# Editing a minibinder against the quinol monooxygenase YgiN

The target is quinol monooxygenase YgiN from Nocardia transvalensis.

Target sequence: MSEVIERFAQACRREPGCLSYDVFRSVEQPERFLSVEQYADREAFAAHRNSDHFREIGQGELLAVAVTRTVRTFTGAEPVPPKA

Starting binder: MILHLTLLSFSKGVSEEENEKILTEFAAAIREGDLEKLREILSKFEVAPPGSRTAEEFVKEIEEQQ

Backbone model:
Amino acid sequence: MSEVIERFAQACRREPGCLSYDVFRSVEQPERFLSVEQYADREAFAAHRNSDHFREIGQGELLAVAVTRTVRTFTGAEPVPPKA
Amino acid sequence: MILHLTLLSFSKGVSEEENEKILTEFAAAIREGDLEKLREILSKFEVAPPGSRTAEEFVKEIEEQQ
Repeated sequence: MSEVIERFAQACRREPGCLSYDVFRSVEQPERFLSVEQYADREAFAAHRNSDHFREIGQGELLAVAVTRTVRTFTGAEPVPPKA
Repeated sequence: MILHLTLLSFSKGVSEEENEKILTEFAAAIREGDLEKLREILSKFEVAPPGSRTAEEFVKEIEEQQ
């Protein structure tokens, strides 16, 4: 499974809007992985979600066999007021 | 900038509630620049195969973003 995650991460890092992609593996639960991803803006994130590698590797290989998936998405690493 | 965090598990031993707690704490630590908390959480993880930064390198980048 780590090889599939690495392939996905490498493809994501090639996206012009992907600023970083880091993967960490739980020591005590070695089938649990933490991915930390940064994208330039909402358009970059949308491009990520619409990419061939997201469909083929992310959805087709990783999510197809995942038992649990927990996701949190945030705007801004810097404290900038949200719109409205 | 968009920060996107994912916890994936490929075994049945982990509840979604536990994953939610970990991600909530991790995201808050990043937003607040709580480097000690980041190190504490990441101490339970190891770097996956090549291309990813070590926990210390990741924390250093967060510090520089503050």

All structures and binding outcomes here are computed predictions, not measurements.

## 1. E to D at position 20

In the first helix, binder E20 rests against target T70 and forms a salt bridge with target R72. The binder bearing D is predicted to engage the target about as tightly as the running best, the starting design, so the edit is dropped. The shorter acid loses T70 but keeps the salt bridge, which may be enough.

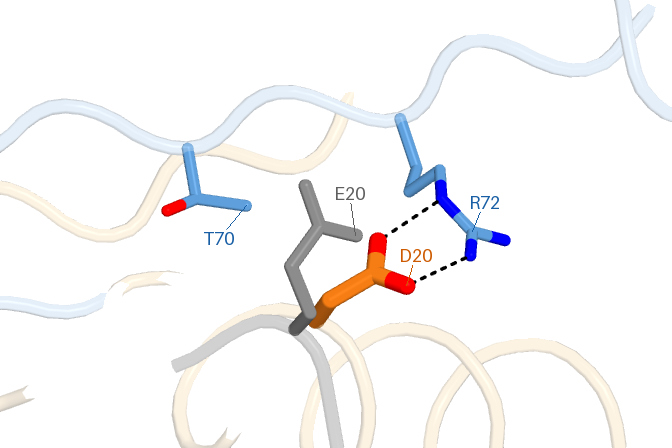
E to D at position 20 beside target T70 and R72, with the old side chain gray, the new one orange and target residues blue. These views use one predicted model apiece and draw its polar contacts as dashes; the description keeps to bonds found in a majority of the models.

## 2. A to V at position 55, F to Y at position 58

In the third helix, binder A55 grazes target F24, while binder F58 lies against target F24 and V36. Relative to the running best, the pair makes the predicted interaction neither stronger nor weaker, and is not kept. V55 reaches F24 more fully and Y58 preserves the ring's contacts, but elsewhere the salt bridge to target R72 disappears. Gains and losses may cancel.

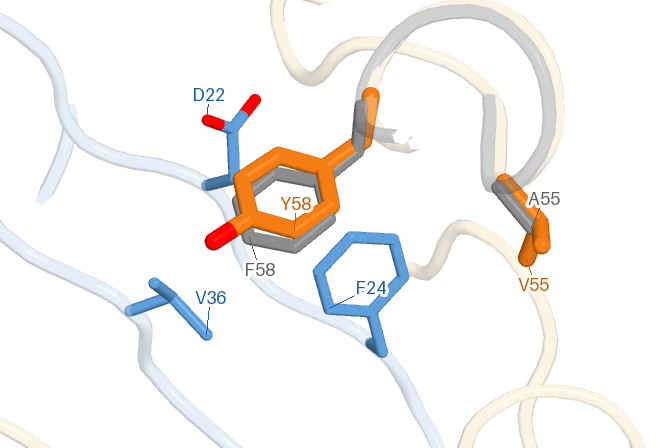
A to V at position 55 and F to Y at position 58, with target D22, F24 and V36.

## 3. H to D at position 4

Binder H4, in the first strand, pairs its backbone with target E37, touches target E37, F45 and V71, and hydrogen-bonds to target T73. The modelled interaction of the D mutant keeps the strength of the running best, which stays in place. D4 brings a like charge near E37, but the retained backbone pairing, F45 contact and T73 bond probably make that tolerable.

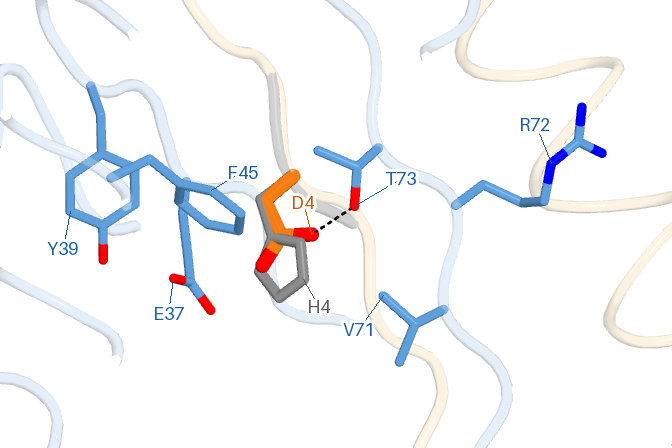
H to D at position 4, with target E37, F45, V71 and T73.

## 4. I to F at position 2, L to R at position 23

Binder I2, in the first strand, pairs with the backbone of target Y39 and nestles against target D41, R42, F45 and T75. Binder L23, in the first helix, covers target T70, V71 and R72. Predicted binding after these edits is weaker, and both are discarded. F2 keeps the pairing but loses R42 and T75, while R23 gives up all three leucine contacts and only brushes target F74. A positive charge plausibly sits poorly near target R72, though either edit could be responsible.

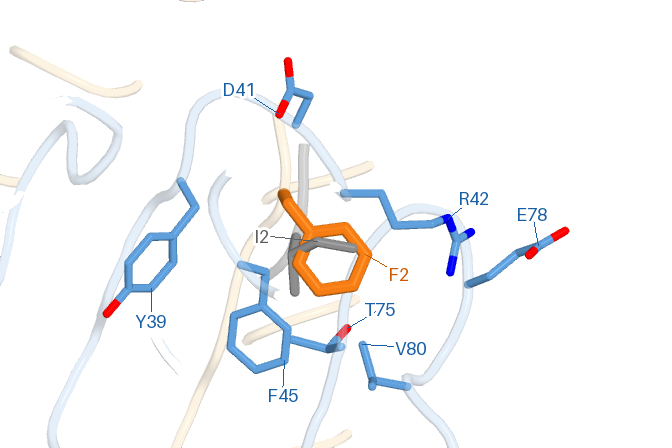
I to F at position 2, with target Y39, D41, R42, F45 and T75.

## 5. L to D at position 42, E to F at position 61

Binder L42, in the second helix, leans on target F24, and binder E61, in the third, hardly reaches target Q38. This mutant is expected to engage the target far less tightly than the running best does, and is set aside. F61 settles against Q38, but D42 makes no lasting target contact. Replacing a hydrophobic partner of F24 with a charge is a likely cost, although neither edit is tested alone.

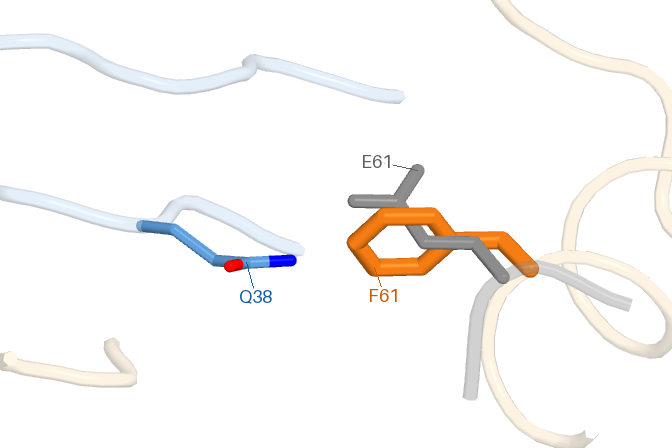
E to F at position 61, with target Q38.

## 6. I to V at position 2, K to P at position 44

Binder I2 pairs with target Y39 and contacts target D41, R42, F45 and T75. Binder K44, in the loop before the second strand, makes a backbone hydrogen bond with target V27. Relative to the running best, the edits make the predicted interaction stronger, and this mutant takes over. V2 and P44 keep the same partners, so their contacts do not explain the gain. Valine suits strands and proline may stiffen the loop, but the credit cannot be divided.

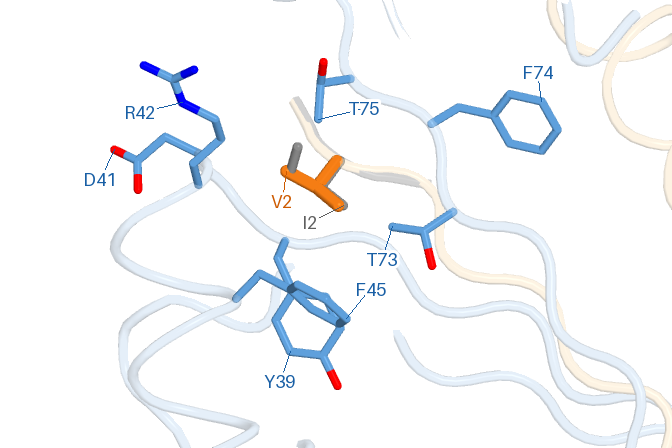
I to V at position 2, with target Y39, D41, R42, F45 and T75.

## 7. F to Y at position 45, S to H at position 52

Binder F45, in the second strand, lies across target F24, R25, S26 and L34. Binder S52, in a loop, touches target D22 and hydrogen-bonds to target R13 and the V23 backbone. The mutant's computed interaction stays about as strong as the running best's, and neither edit is retained. Y45 keeps the ring's contacts and adds a hydrogen bond to target R32, while H52 holds R13 but loses D22 and V23. These changes may offset each other.

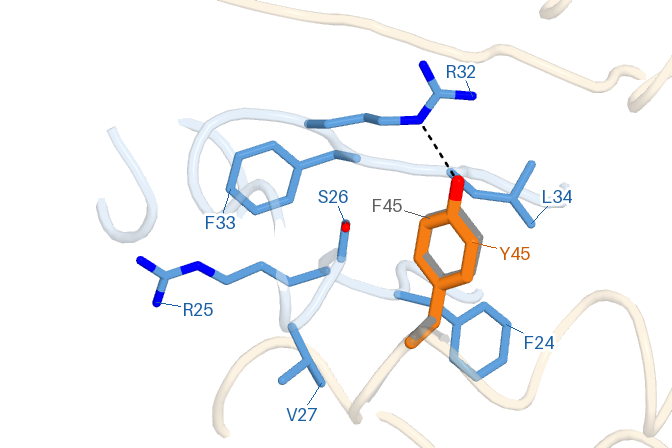
F to Y at position 45, with target F24, R25, S26, R32 and L34.

## 8. F to E at position 45

The ring of binder F45 contacts target F24, R25, S26 and L34. Binding after the edit is predicted to be weaker, so F stays. E45 loses all four contacts, makes a backbone bond with target V27 and sits near the like-charged target E28. Since Y preserves the packing and E does not, this patch appears to favor a large, uncharged ring.

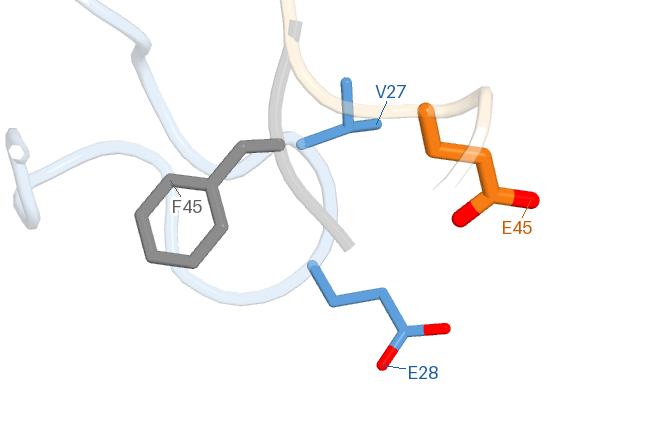
F to E at position 45, with the old binder laid onto the new pose and target V27 and E28 drawn.

## 9. T to W at position 6

Binder T6, midway along the first strand, pairs with the backbone of target S35 and touches target V71. The binder bearing W engages the target less tightly than the running best in the prediction, and is dropped. W6 keeps both partners and adds a hydrogen bond to target E37, while binder L8 loses target A66. The new contacts do not account for the decline; the bulky ring may crowd the strand.

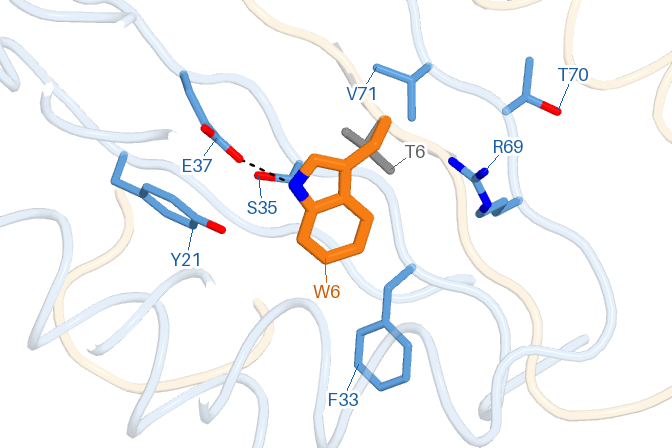
T to W at position 6, with target S35, E37 and V71.

## 10. H to Q at position 4, N to D at position 19

Binder H4 contacts target E37, F45, V71 and T73. Binder N19, in the first helix, hydrogen-bonds to target R32 and T70. The pair leaves the modelled interaction neither stronger nor weaker than the running best's, and is not carried forward. Q4 keeps histidine's partners and adds a hydrogen bond to E37. D19 forms a salt bridge with R32 but loses the T70 bond, apparently an even exchange overall.

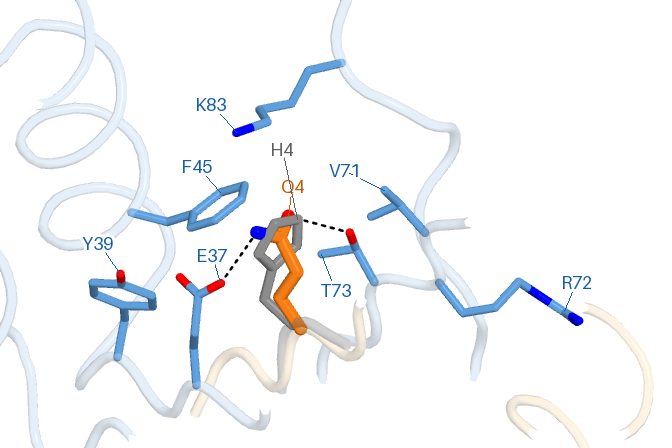
H to Q at position 4, with target E37, F45, V71 and T73.

## 11. L to V at position 3

Binder L3, in the first strand, meets target F74 through both backbone and side chain. The V mutant's predicted interaction gains strength over the running best, which it replaces. V3 keeps both contacts, while binder L5 now reaches target R72 and F74, and binder F26 regains target L34. The smaller, strand-favoring valine probably lets its neighbors settle closer.

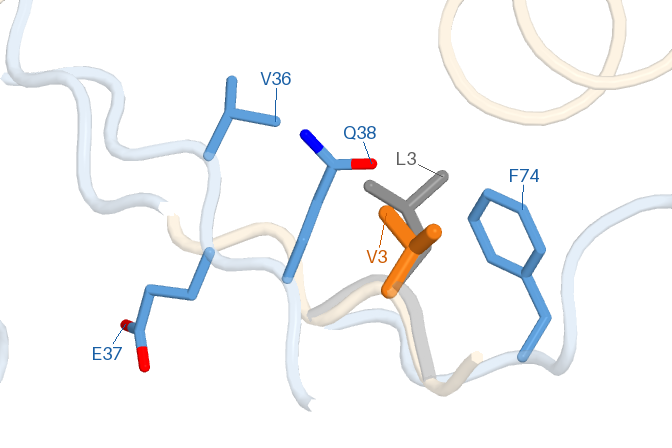
L to V at position 3, with target V36, E37, Q38 and F74.

## 12. P to T at position 49

Binder P49, in the loop after the second strand, rests on target E6 and V23. Computed binding after the edit is stronger, and this mutant becomes the running best. T49 keeps both contacts and hydrogen-bonds to target R13, while binder A48 gains target F24. The likely benefit is a hydroxyl that offers arginine a partner, which proline's side chain cannot do.

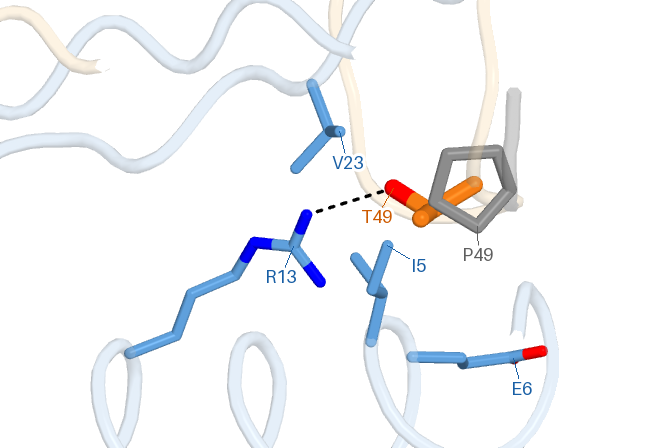
P to T at position 49, with target E6, R13 and V23.

## 13. A to Y at position 27

Binder A27, in the first helix, sits against target F74. The binder bearing Y is predicted to engage the target less tightly than the running best does, so A remains. Y27 still touches F74 and hydrogen-bonds to the backbone of target G76. However, binder V3, L5 and F26 lose their packing against target F74, R72 and L34, respectively. The large ring seems to wedge apart a snug region.

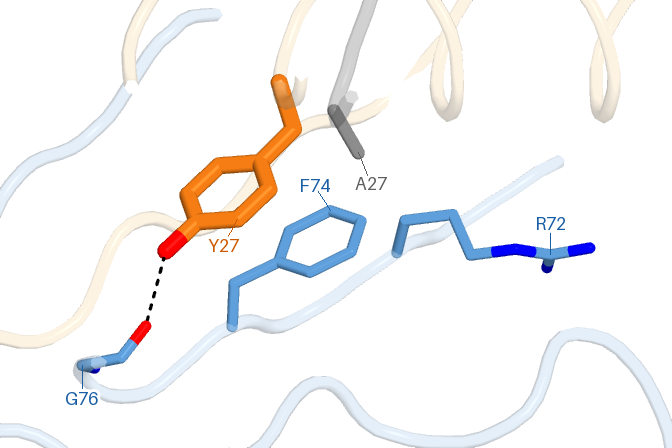
A to Y at position 27, with target R72, F74 and G76.

## 14. M to P at position 1

At the binder's N-terminus, M1 touches target L19 and Q38 and makes backbone bonds with target A40 and G76. Relative to the running best, P leaves the expected interaction about unchanged, and is not adopted. P1 only skims these residues, which suggests that the terminal contacts contribute little.

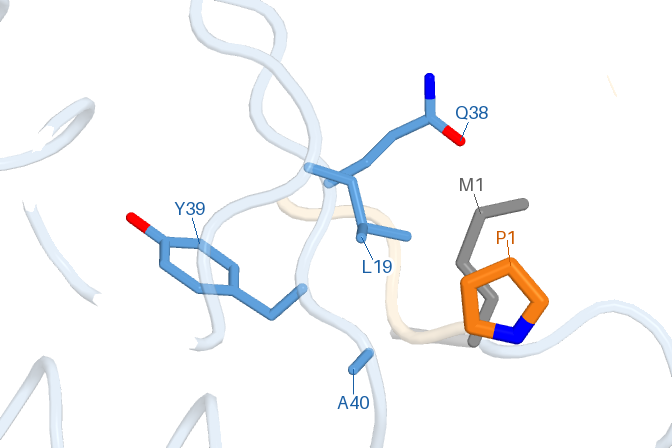
M to P at position 1, with target L19, Q38, Y39 and A40.

## 15. I to V at position 62

Binder I62, in the third helix, has no persistent contact with the target. The V mutant's modelled interaction keeps the strength of the running best, and the edit is dropped. V62 also stays off the target, which probably explains the tolerance, although binder E46 loses its salt bridge with target R25.

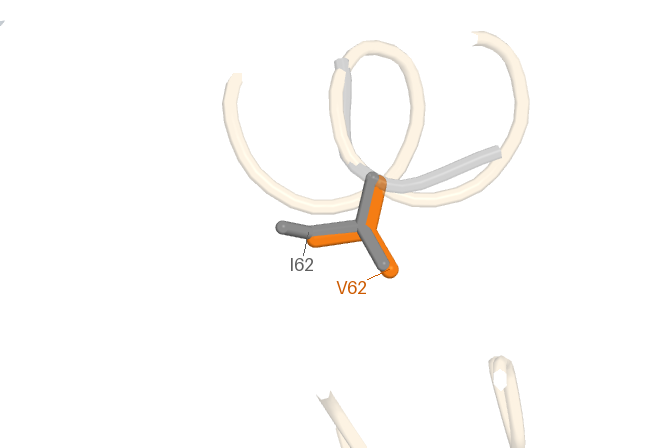
I to V at position 62, with no target residue close enough to draw.

## 16. L to F at position 7

Binder L7, in the first strand, pairs with the backbone of target T70 and lies against target L34. Predicted binding after the edit is about the same, so L stays. F7 keeps both contacts and also reaches target R32. There seems to be room for a ring here, but little reward.

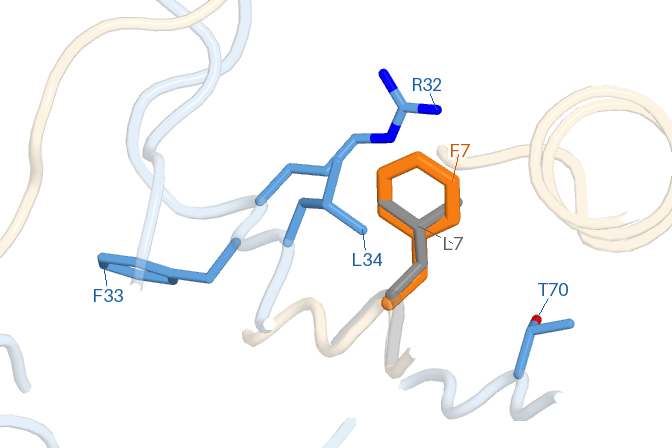
L to F at position 7, with target R32, L34 and T70.

## 17. H to N at position 4

Binder H4 pairs with target E37, touches target F45 and V71, and hydrogen-bonds to target T73. The binder bearing N is expected to engage the target as tightly as the running best does, and H is kept. N4 loses V71 but adds a hydrogen bond to E37. Like D and Q, it preserves the backbone pairing, F45 contact and T73 bond, which may be all this position needs.

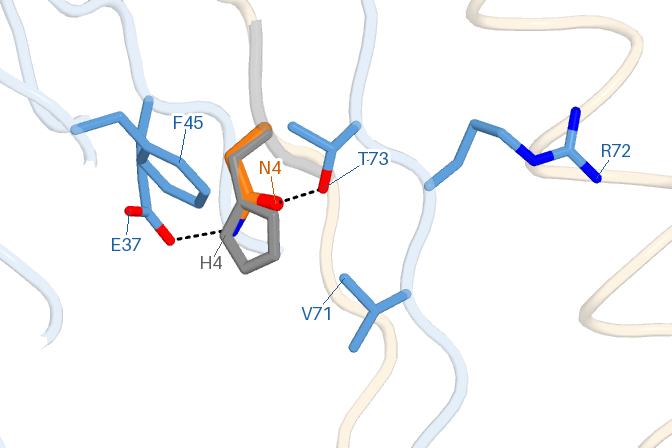
H to N at position 4, with target E37, F45, V71 and T73.

## The best design

The best design is mutant 12, which carries I to V at position 2, L to V at position 3, K to P at position 44 and P to T at position 49. Its interface is confidently modelled, and its predicted binding is far stronger than the starting design's.

Final binder: MVVHLTLLSFSKGVSEEENEKILTEFAAAIREGDLEKLREILSPFEVATPGSRTAEEFVKEIEEQQ

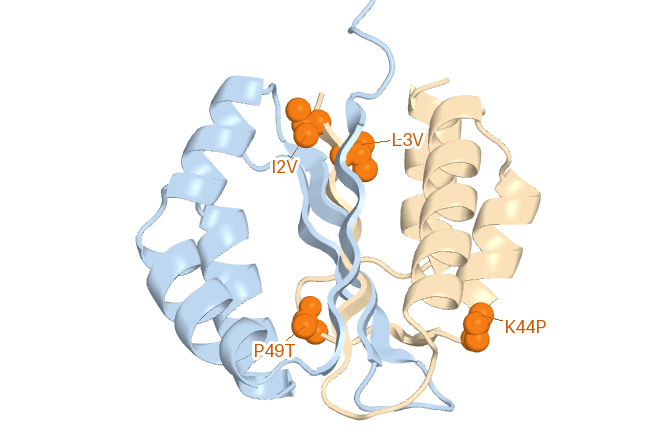
The whole final complex, with the target pale blue, the binder pale orange and the side chains that differ from the start as orange spheres.

## What this target wants

The predictions favor a binder built on strand pairing. Binder positions 2 to 10 form backbone bonds with target residues 31 to 39 on one side and 67 to 74 on the other, while positions 44 to 48 pair with target residues 23 to 27.

Along the first strand, they favor compact side chains: V at position 3, T over W at position 6, and V at position 2, which is tested only together with P at position 44. Position 4 accepts several polar residues that reach target T73, and position 7 takes L or F. Around target F24 and L34, the favored design has an aromatic ring at position 45 and L at position 42. Near target R13, T is preferred over P at position 49.

The predictions argue against bulk at positions 6 and 27, even when it adds a hydrogen bond, and against an acid at position 45. Charges replacing the leucines at positions 23 and 42 are also suspect, though each appears only alongside another edit.